# A minibinder against an actinomycete NAD(P)H-binding protein

The target is an NAD(P)H-binding protein from Actinomycetes, possibly a single domain of it. The site spans an exposed strand, neighbouring strands and nearby helices.

Target sequence: MTESPTYLVTGAGGGTAGMSPQVVTRLLDRGEKVRAMVHRDDARADALRAQGAEVIAGDLTNPVDVFAAMSGVTRMFFNMSVSPDYLQATTVVCVAAEELGGLDVLVNMSQMTVSQMTATSTAESKHQRLHWLAERVINWSGVPAVHIRPTVLLENPLFGMLAARSIRETGQLSLP

Starting binder, 63 residues: GPKLVVKRQTIKRHHAFHVVGGVPTFVAEIELVSDRKALRNREREAAIEVLQLLLPGVEVIRR

Predicted complex (target, then binder):
């Protein structure tokens, strides 16, 4: 009999350098109980299971899949590729959080450009606008939540280290 | 003049830096959602946890 997971990580079917797989690996290394949600039940899912994660395949826009993934979960890292489906998925997640209860905190992976946006600003891309809207949906839901707005330097830590070294050594940003 | 009540009088934004060899690099902003301090503390702790899992050595300072 498997105990309920402490953590749910979405978007975990990405490559090993992706943020969600890294979060899964590091939580498992700490002895946490982790459920990983992936879009496809494939070799990447098998690798996560081999590390000790509970893996569930599903579509974040499908309420049945989301309710199953979030059942028994107290902490969630919500990360997803941005597309028109992102708002539907965000809304479904918030509905599930409200109806299931028990979620202590939702950690939302957002984007840094949201910091400078308003409801009517126009300088941003469609994908950046979706992040802004998703934050609003989460904020309205009443779920305890936090938005992480990464720069490209968090998304690619090697890039960040090279950029910092370049600035220190030359006073200018220069990357190979 | 009279004291202006601002919805954002609590600090909801923090800046996250990765420090390597004493050189801080800005890597993320954190936006807390809740109006209650106990919930904001939980939210902040969760974000710091995830950031440190992604990039050990991350430090978070109040904006």
């Amino acid at each position: 009999m498997t105990e309920s997971p402490t953590y749910l990580v979405t978007g975990a079917g990405g490559g090993t350098a992706g943020m969600s797989p890294q979060v899964v690996t590091r939580l498992l290394d700490r002895g946490e109980k982790v459920r990983a949600m992936v879009h496809r039940d494939d070799a990447r899912a098998d690798a996560l299971r081999a590390q000790g994660a509970e893996v569930i395949a599903g579509d974040l826009t499908n309420p049945v899949d989301v309710f199953a993934a979030m059942s028994g979960v107290t902490r969630m890292f919500f990360n997803m590729s941005v597309s028109p489906d992102y708002l539907q998925a965000t809304t479904v997640v918030c509905v599930a959080a409200e109806e299931l209860g028990g979620l202590d905190v939702l950690v939302n992976m957002s984007q840094m450009t949201v910091s400078q946006m308003t409801a009517t600003s126009t300088a941003e891309s469609k994908h950046q606008r979706l992040h802004w809207l998703a934050e609003r949906v989460i904020n309205w839901s009443g779920v305890p939540a936090v938005h992480i707005r990464p720069t490209v330097l968090l998304e690619n830590p090697l890039f960040g280290m090279l950029a910092a070294r370049s600035i220190r050594e030359t006073g200018q940003l220069s990357l190979p | 003049g009279p004291k202006l009540v601002v919805k954002r009088q609590t600090i909801k934004r923090h800046h996250a830096f990765h420090v390597v060899g004493g050189v801080p690099t800005f890597v993320a902003e954190i936006e807390l959602v809740s109006d209650r301090k106990a919930l904001r503390n939980r939210e902040r702790e969760a974000a710091i946890e995830v950031l440190q899992l992604l990039l050990p050595g991350v430090e978070v300072i109040r904006r």

All structures and binding effects here are computed, and none should be taken as an experimental result.

The binder's third strand pairs with the target between His147 and Thr151, while its helix lies across target Phe77, Val107 and Ile148, reaching Arg26 and Arg30. Each round makes one or two swaps in the reference, the best design so far. Swaps always name binder residues.

## The paired strand

Problem: How does p.Val27Ser change predicted affinity for the target?

Solution: It probably lowers it sharply. Binder Val27 makes backbone hydrogen bonds with target Thr151 and rests against Leu153 and Leu154. With serine, no reliable binding arrangement emerges. Serine keeps the backbone groups, so the likely losses are valine's hydrophobic contact and its preference for strands.

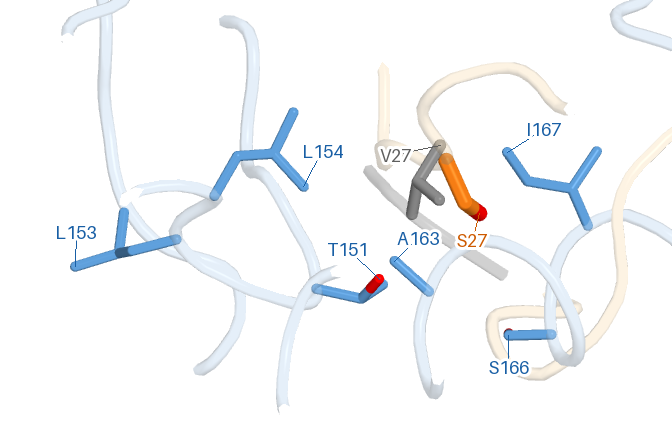
The p.Val27Ser swap near target Thr151, Leu153 and Leu154, with the old side chain gray, the new orange and target residues blue. Only one of the repeated predictions is pictured each time, with dashes for its possible hydrogen bonds; the description keeps to bonds found in a majority of the models.

Problem: Would a variant with p.Arg13Gln and p.Val27Thr be expected to bind more weakly than the reference, or more strongly?

Solution: Far more weakly, most likely. Binder Arg13 sits on the second strand near target Arg149, so glutamine removes a like charge. Threonine keeps valine's branching but brings a hydroxyl toward the target's leucines. The complex becomes uncertain, which fits a need for nonpolar character at 27, though either swap could be responsible.

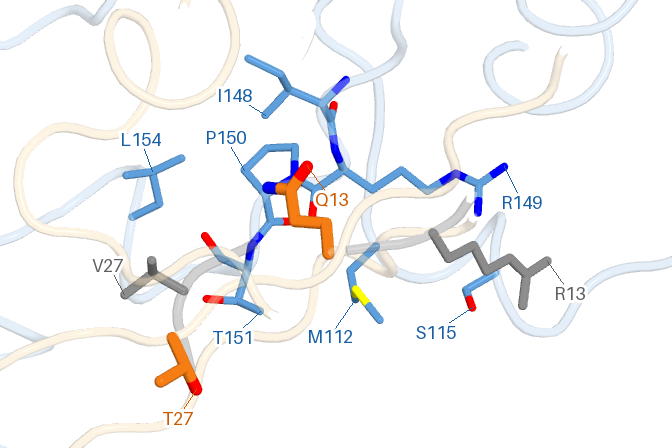
The p.Arg13Gln and p.Val27Thr swaps overlaid on the reference, near target Ser115, Arg149 and Leu154.

Problem: Does the p.Ala28Trp variant retain less predicted affinity than the reference?

Solution: Yes, much less. Binder Ala28 only grazes target Ile148 through Thr151, and Leu154. Tryptophan leaves the binder without a dependable placement. Light contact need not mean spare room, and the large ring may push the paired strands apart.

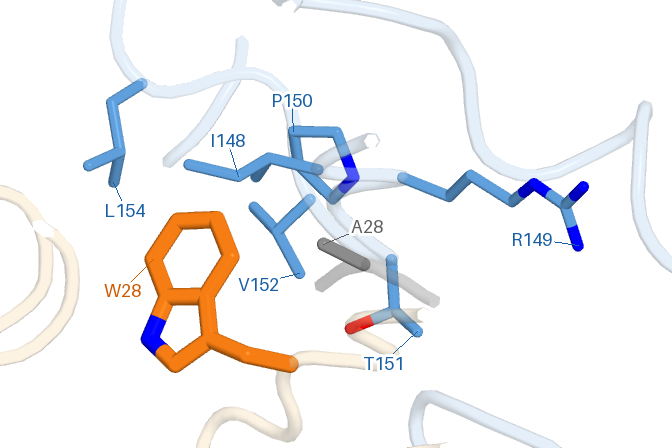
The p.Ala28Trp swap beside target Ile148, Pro150 and Leu154.

Problem: Do p.Ile30Pro and p.Val33Ile together weaken or strengthen modelled binding?

Solution: They weaken it greatly. Binder Ile30 brushes target Val146 and His147. Val33, in the following loop, contacts target Asn139, Ala145 and His147, sharing a backbone hydrogen bond with Ala145. The variant has no trustworthy fit. Proline lacks an amide hydrogen and distorts strands, making it the likelier cause, but the swaps are not separated.

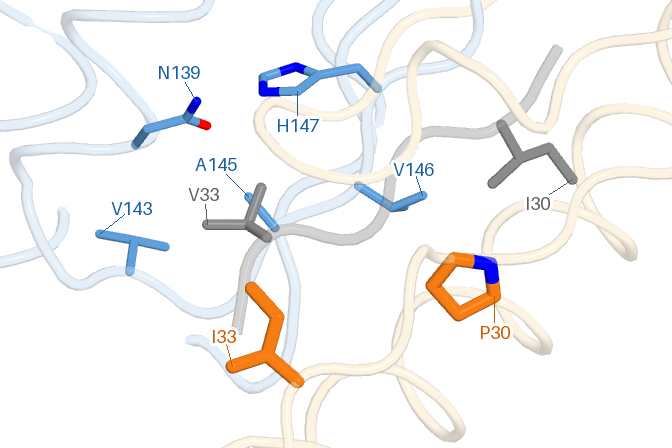
The p.Ile30Pro and p.Val33Ile swaps overlaid on the reference, beside target Asn139, Ala145, Val146 and His147.

## The helix and the loop after it

Problem: Does p.Pro56Glu represent an improvement in predicted binding?

Solution: Yes, an improvement. Binder Pro56, just past the helix, hardly reaches target Arg26. Glutamate forms a salt bridge with target Arg30, while binder Glu49 loses its own bridge to that residue. Elsewhere, binder Phe26 gains a backbone hydrogen bond to target Thr151, and binder Val23 and Glu29 gain packing against target Ile167 and Arg149, respectively. An acid plausibly suits this arginine-rich edge. This variant becomes the reference.

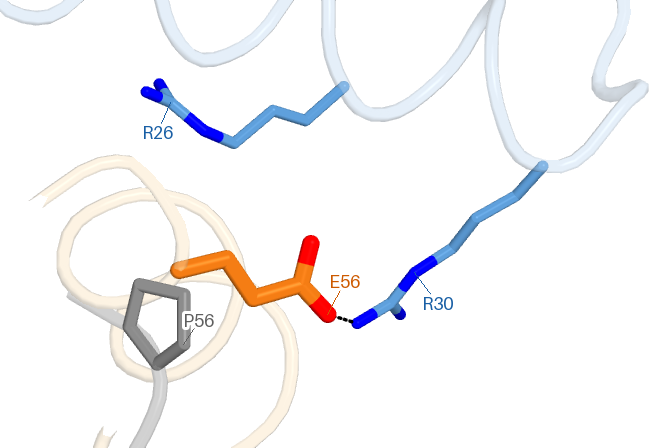
The p.Pro56Glu swap beside target Arg26 and Arg30.

Problem: Is modelled complex formation favoured or disfavoured by p.Arg42Gln with p.Leu51Val?

Solution: Strongly disfavoured. On the binder's helix, Arg42 lies against target Asp104 and hydrogen-bonds to its backbone, while Leu51 contacts target Ile148 and Leu154. The variant finds no convincing position. Both replacements are shorter and may fall short of their partners, and valine also suits helices less well.

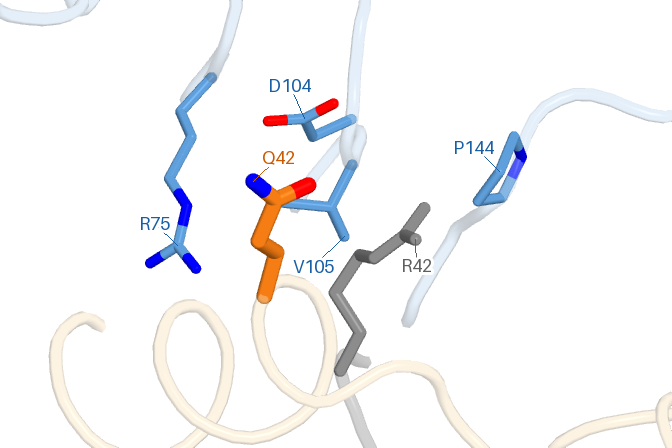
The p.Arg42Gln swap overlaid on the reference, near target Asp104 and Val105.

Problem: How do p.Ala47Phe and p.Leu51Phe change predicted affinity?

Solution: They probably lower it a great deal. Binder Ala47 fits against target Val146 and Ile148. As phenylalanine it meets target Val105, Pro144 and Val146, while binder Phe51 holds no lasting contact. The binder shifts, gaining some contacts but pulling its Thr25 and Phe26 off target Leu153 and Met112. Together, the rings seem too bulky for this helix face.

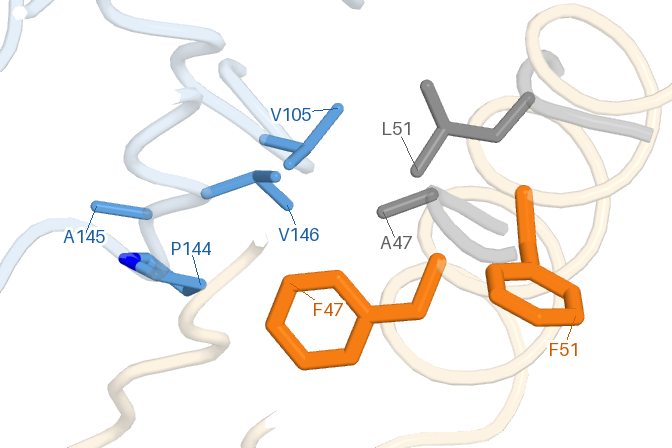
The p.Ala47Phe and p.Leu51Phe swaps near target Val105, Pro144 and Val146, with the old binder overlaid on the new pose.

Problem: Would a variant with p.Arg13Leu and p.Val50Glu be predicted to bind more weakly or more strongly?

Solution: Much more weakly, most likely. In this reference, binder Arg13 hydrogen-bonds to target Ser115, which leucine's side chain cannot do. Binder Val50 nestles among target Phe77, Val107 and Ile148, where burying a carboxylate should be costly. No clear complex results, and either swap might suffice.

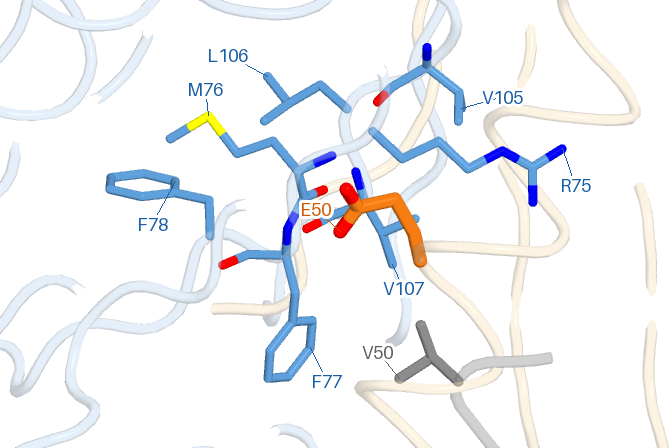
The p.Val50Glu swap overlaid on the reference, near target Phe77, Val105 and Val107.

## Contacts across strand and helix

Problem: Does a variant with p.Glu29His and p.Gly57Ala retain less computed affinity than the reference?

Solution: Yes, it retains far less. Binder Glu29 pairs with target Arg149 through both backbone and salt bridge, hydrogen-bonds to Ser115 and leans on Met112. Binder Gly57, in a loop, just skims target Arg26. The variant's placement is unresolved. Histidine removes the negative charge, but alanine could also strain the loop.

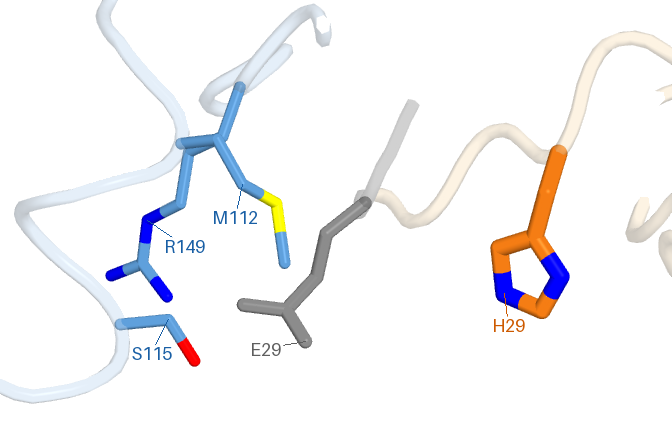
The p.Glu29His swap overlaid on the reference, among target Met112, Ser115 and Arg149.

Problem: Do p.Glu43Phe and p.Glu49Trp weaken or strengthen predicted binding?

Solution: They weaken it severely. Binder Glu43 lies along target Pro144 to Val146 and hydrogen-bonds to the Ala145 backbone. Binder Glu49 hydrogen-bonds to target Tyr7 and bridges to Arg75, albeit near the like-charged Glu32. The variant cannot be placed confidently, perhaps because the rings add bulk while removing these polar links.

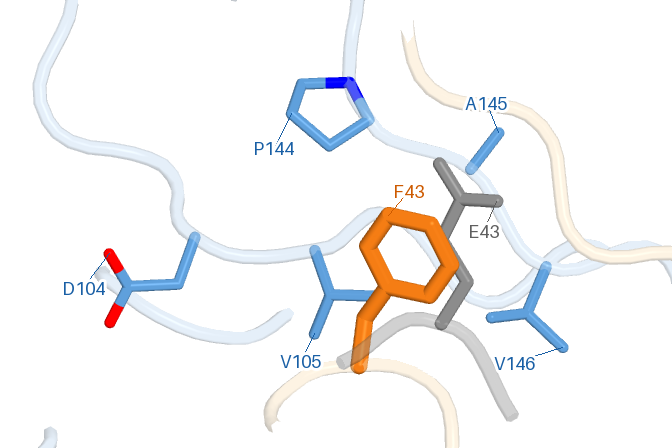
The p.Glu43Phe swap beside target Pro144, Ala145 and Val146.

Problem: Do p.Val23Leu and p.Glu29Leu improve modelled binding?

Solution: No, they bring a large regression. Binder Val23 touches target Ile167 from the third strand, and leucine keeps that position hydrophobic. Leucine at 29, however, can neither bridge to target Arg149 nor hydrogen-bond to Ser115. The fit is again uncertain. Both replacements of Glu29 suggest that its acid matters, though neither comes alone.

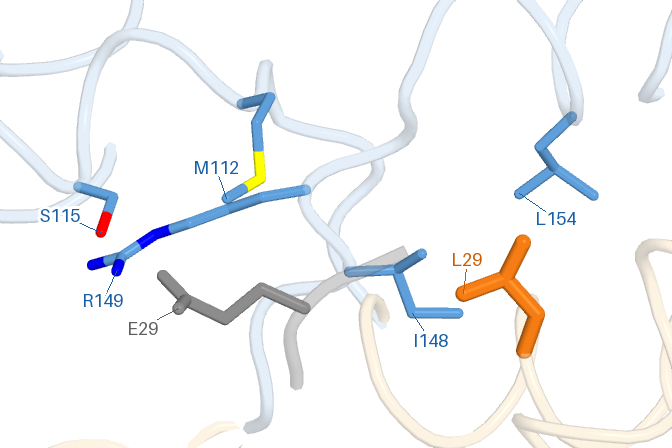
The p.Glu29Leu swap overlaid on the reference, near target Met112, Ser115 and Arg149.

Problem: Is predicted complex formation favoured or disfavoured by p.Val50Ala with p.Leu53Phe?

Solution: Heavily disfavoured, with no dependable bound arrangement. Alanine at 50 would leave space against target Phe77, Val107 and Ile148. Binder Leu53 lies against target Arg26, Leu27 and Arg30, where a rigid ring may fit poorly. Shrinking one side chain and enlarging its neighbour apparently does not balance out.

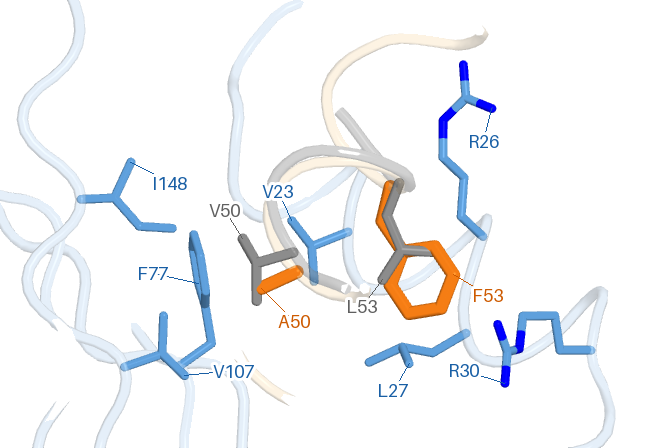
The p.Val50Ala and p.Leu53Phe swaps near target Arg26, Leu27, Arg30, Phe77, Val107 and Ile148.

## The margins of the interface

Problem: How do p.Arg42His and p.Arg63Asn change computed affinity?

Solution: They probably lower it substantially. Histidine at 42 scarcely reaches target Asp104 and loses arginine's hydrogen bond. Asparagine at the binder's C-terminus removes a like charge near target Arg165 but makes no stable contact. The binder moves, its Phe26 losing the hydrogen bond to target Thr151 and its Glu31 approaching target Glu135, another acid. As with glutamine, reduced reach at 42 is a possible but unisolated cause.

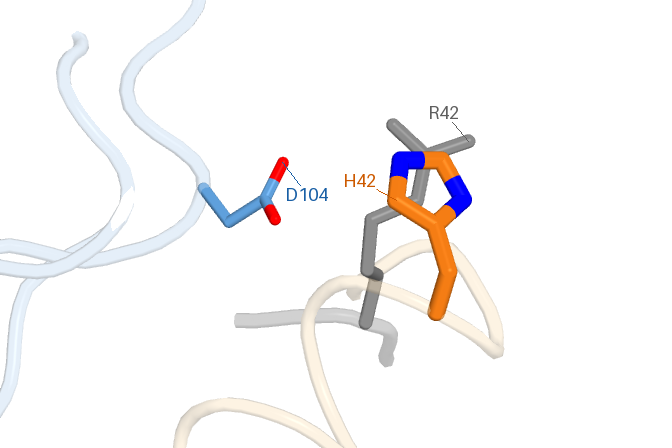
The p.Arg42His swap beside target Asp104, with the old binder overlaid on the new pose.

Problem: Would the p.Arg13Tyr variant be expected to bind more weakly than the reference, or more strongly?

Solution: Far more weakly, most likely. Tyrosine removes the like charge near target Arg149, yet no reliable complex remains. All three variants lacking binder Arg13 fare badly, and this one isolates the position. Arginine may help by reaching target Ser115 or by stabilising the binder's own acidic strand.

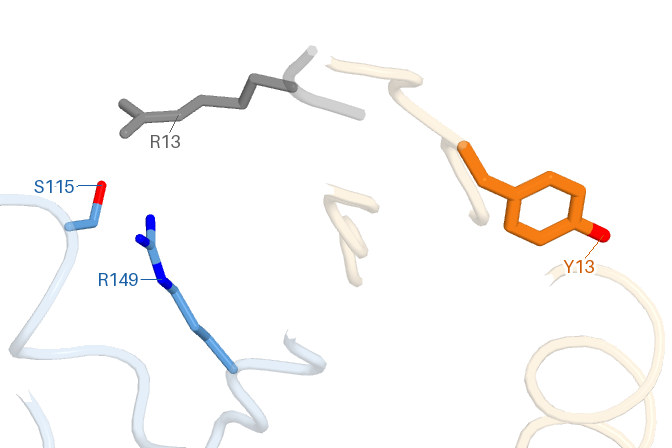
The p.Arg13Tyr swap overlaid on the reference, near target Ser115 and Arg149.

Problem: Does the p.Glu56Ile variant retain less predicted affinity than the reference?

Solution: Yes, considerably less. Isoleucine cannot keep binder Glu56's salt bridge to target Arg30, and the binder's position becomes doubtful. Glutamate outperforms both proline and isoleucine here, which suggests that its charge is useful.

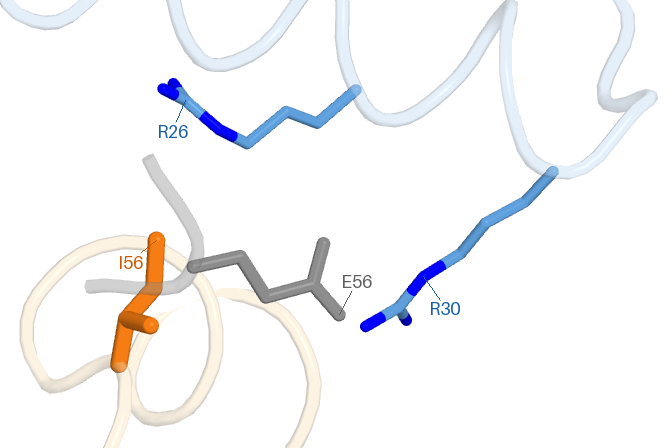
The p.Glu56Ile swap overlaid on the reference, beside target Arg26 and Arg30.

Problem: Does p.Leu32Phe weaken or strengthen modelled binding?

Solution: It weakens it markedly. Both side chains contact target Val146 from the binder loop after the paired strand. The losses are distant: binder Glu56 parts from target Arg30, and binder Val58 from target Met161. The ring may nudge the binder, but local contacts do not explain the result.

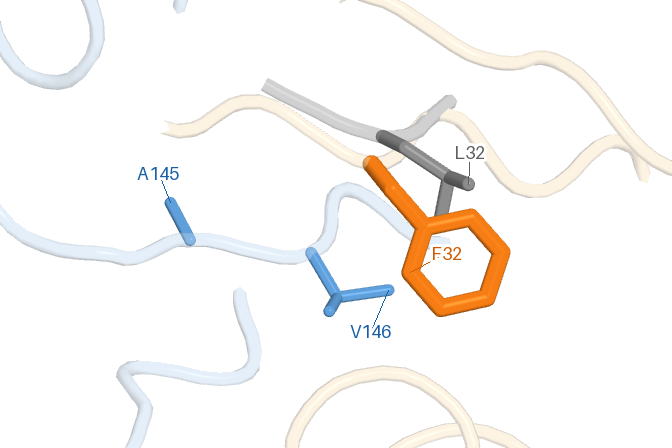
The p.Leu32Phe swap beside target Ala145 and Val146.

Problem: Do p.Ile11Lys and p.Arg44Lys represent an improvement in predicted binding?

Solution: Yes, an improvement. Neither binder position, 11 in a loop or 44 on the helix, has a persistent target contact before or after. Binder Glu49 regains its bridge to target Arg30, while binder Val23 and Leu32 lose packing and Val33 loses its backbone hydrogen bond. These contacts leave the gain unexplained, and an effect on the binder's fold is only a guess. Both swaps enter the reference.

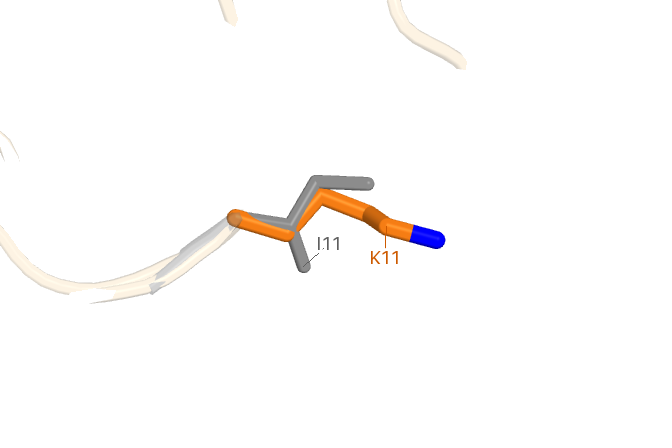
The p.Ile11Lys swap, with no target residue close enough to draw.

## The whole interface

The best design carries p.Ile11Lys, p.Arg44Lys and p.Pro56Glu. Its interface is confidently modelled, and it is predicted to bind far better than the starting binder. Its Glu56 now bridges to target Arg26.

Final sequence: GPKLVVKRQTKKRHHAFHVVGGVPTFVAEIELVSDRKALRNREKEAAIEVLQLLLEGVEVIRR

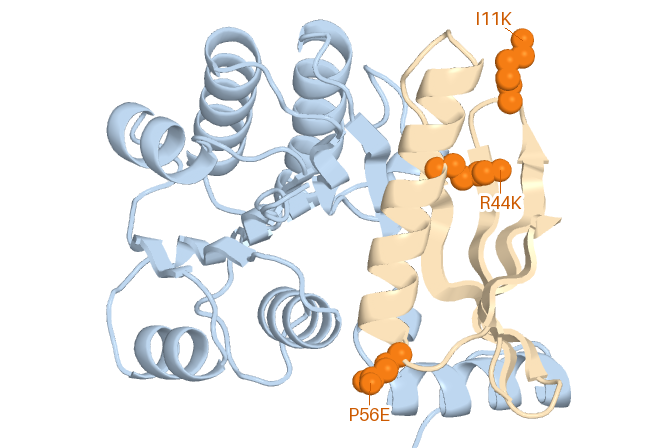
The final complex, with the target pale blue, the binder pale orange and side chains that differ from the start as orange spheres.

The predictions favour an unbroken binder strand paired with target His147, Arg149 and Thr151. It needs a nonpolar Val27 by target Leu154 and a small residue at 28, with acids at 29 and 31 facing target Arg149. Binder Arg13 is worth keeping despite the nearby like charge.

On the binder's helix, they favour a small Ala47 and aliphatic residues at 50, 51, 53 and 54 over the target's hydrophobic patch, flanked by the long Arg42 and Glu43. Acids at 49 and 56 complement target Arg75, Arg30 and Arg26. Many of these preferences rest on paired swaps or on contacts alone, so they remain tentative.

The changes to avoid, according to the predictions, are added aromatic bulk at close contacts, polar groups against hydrophobic target residues, proline within the paired strand, and removal of the acids that meet the target's arginines.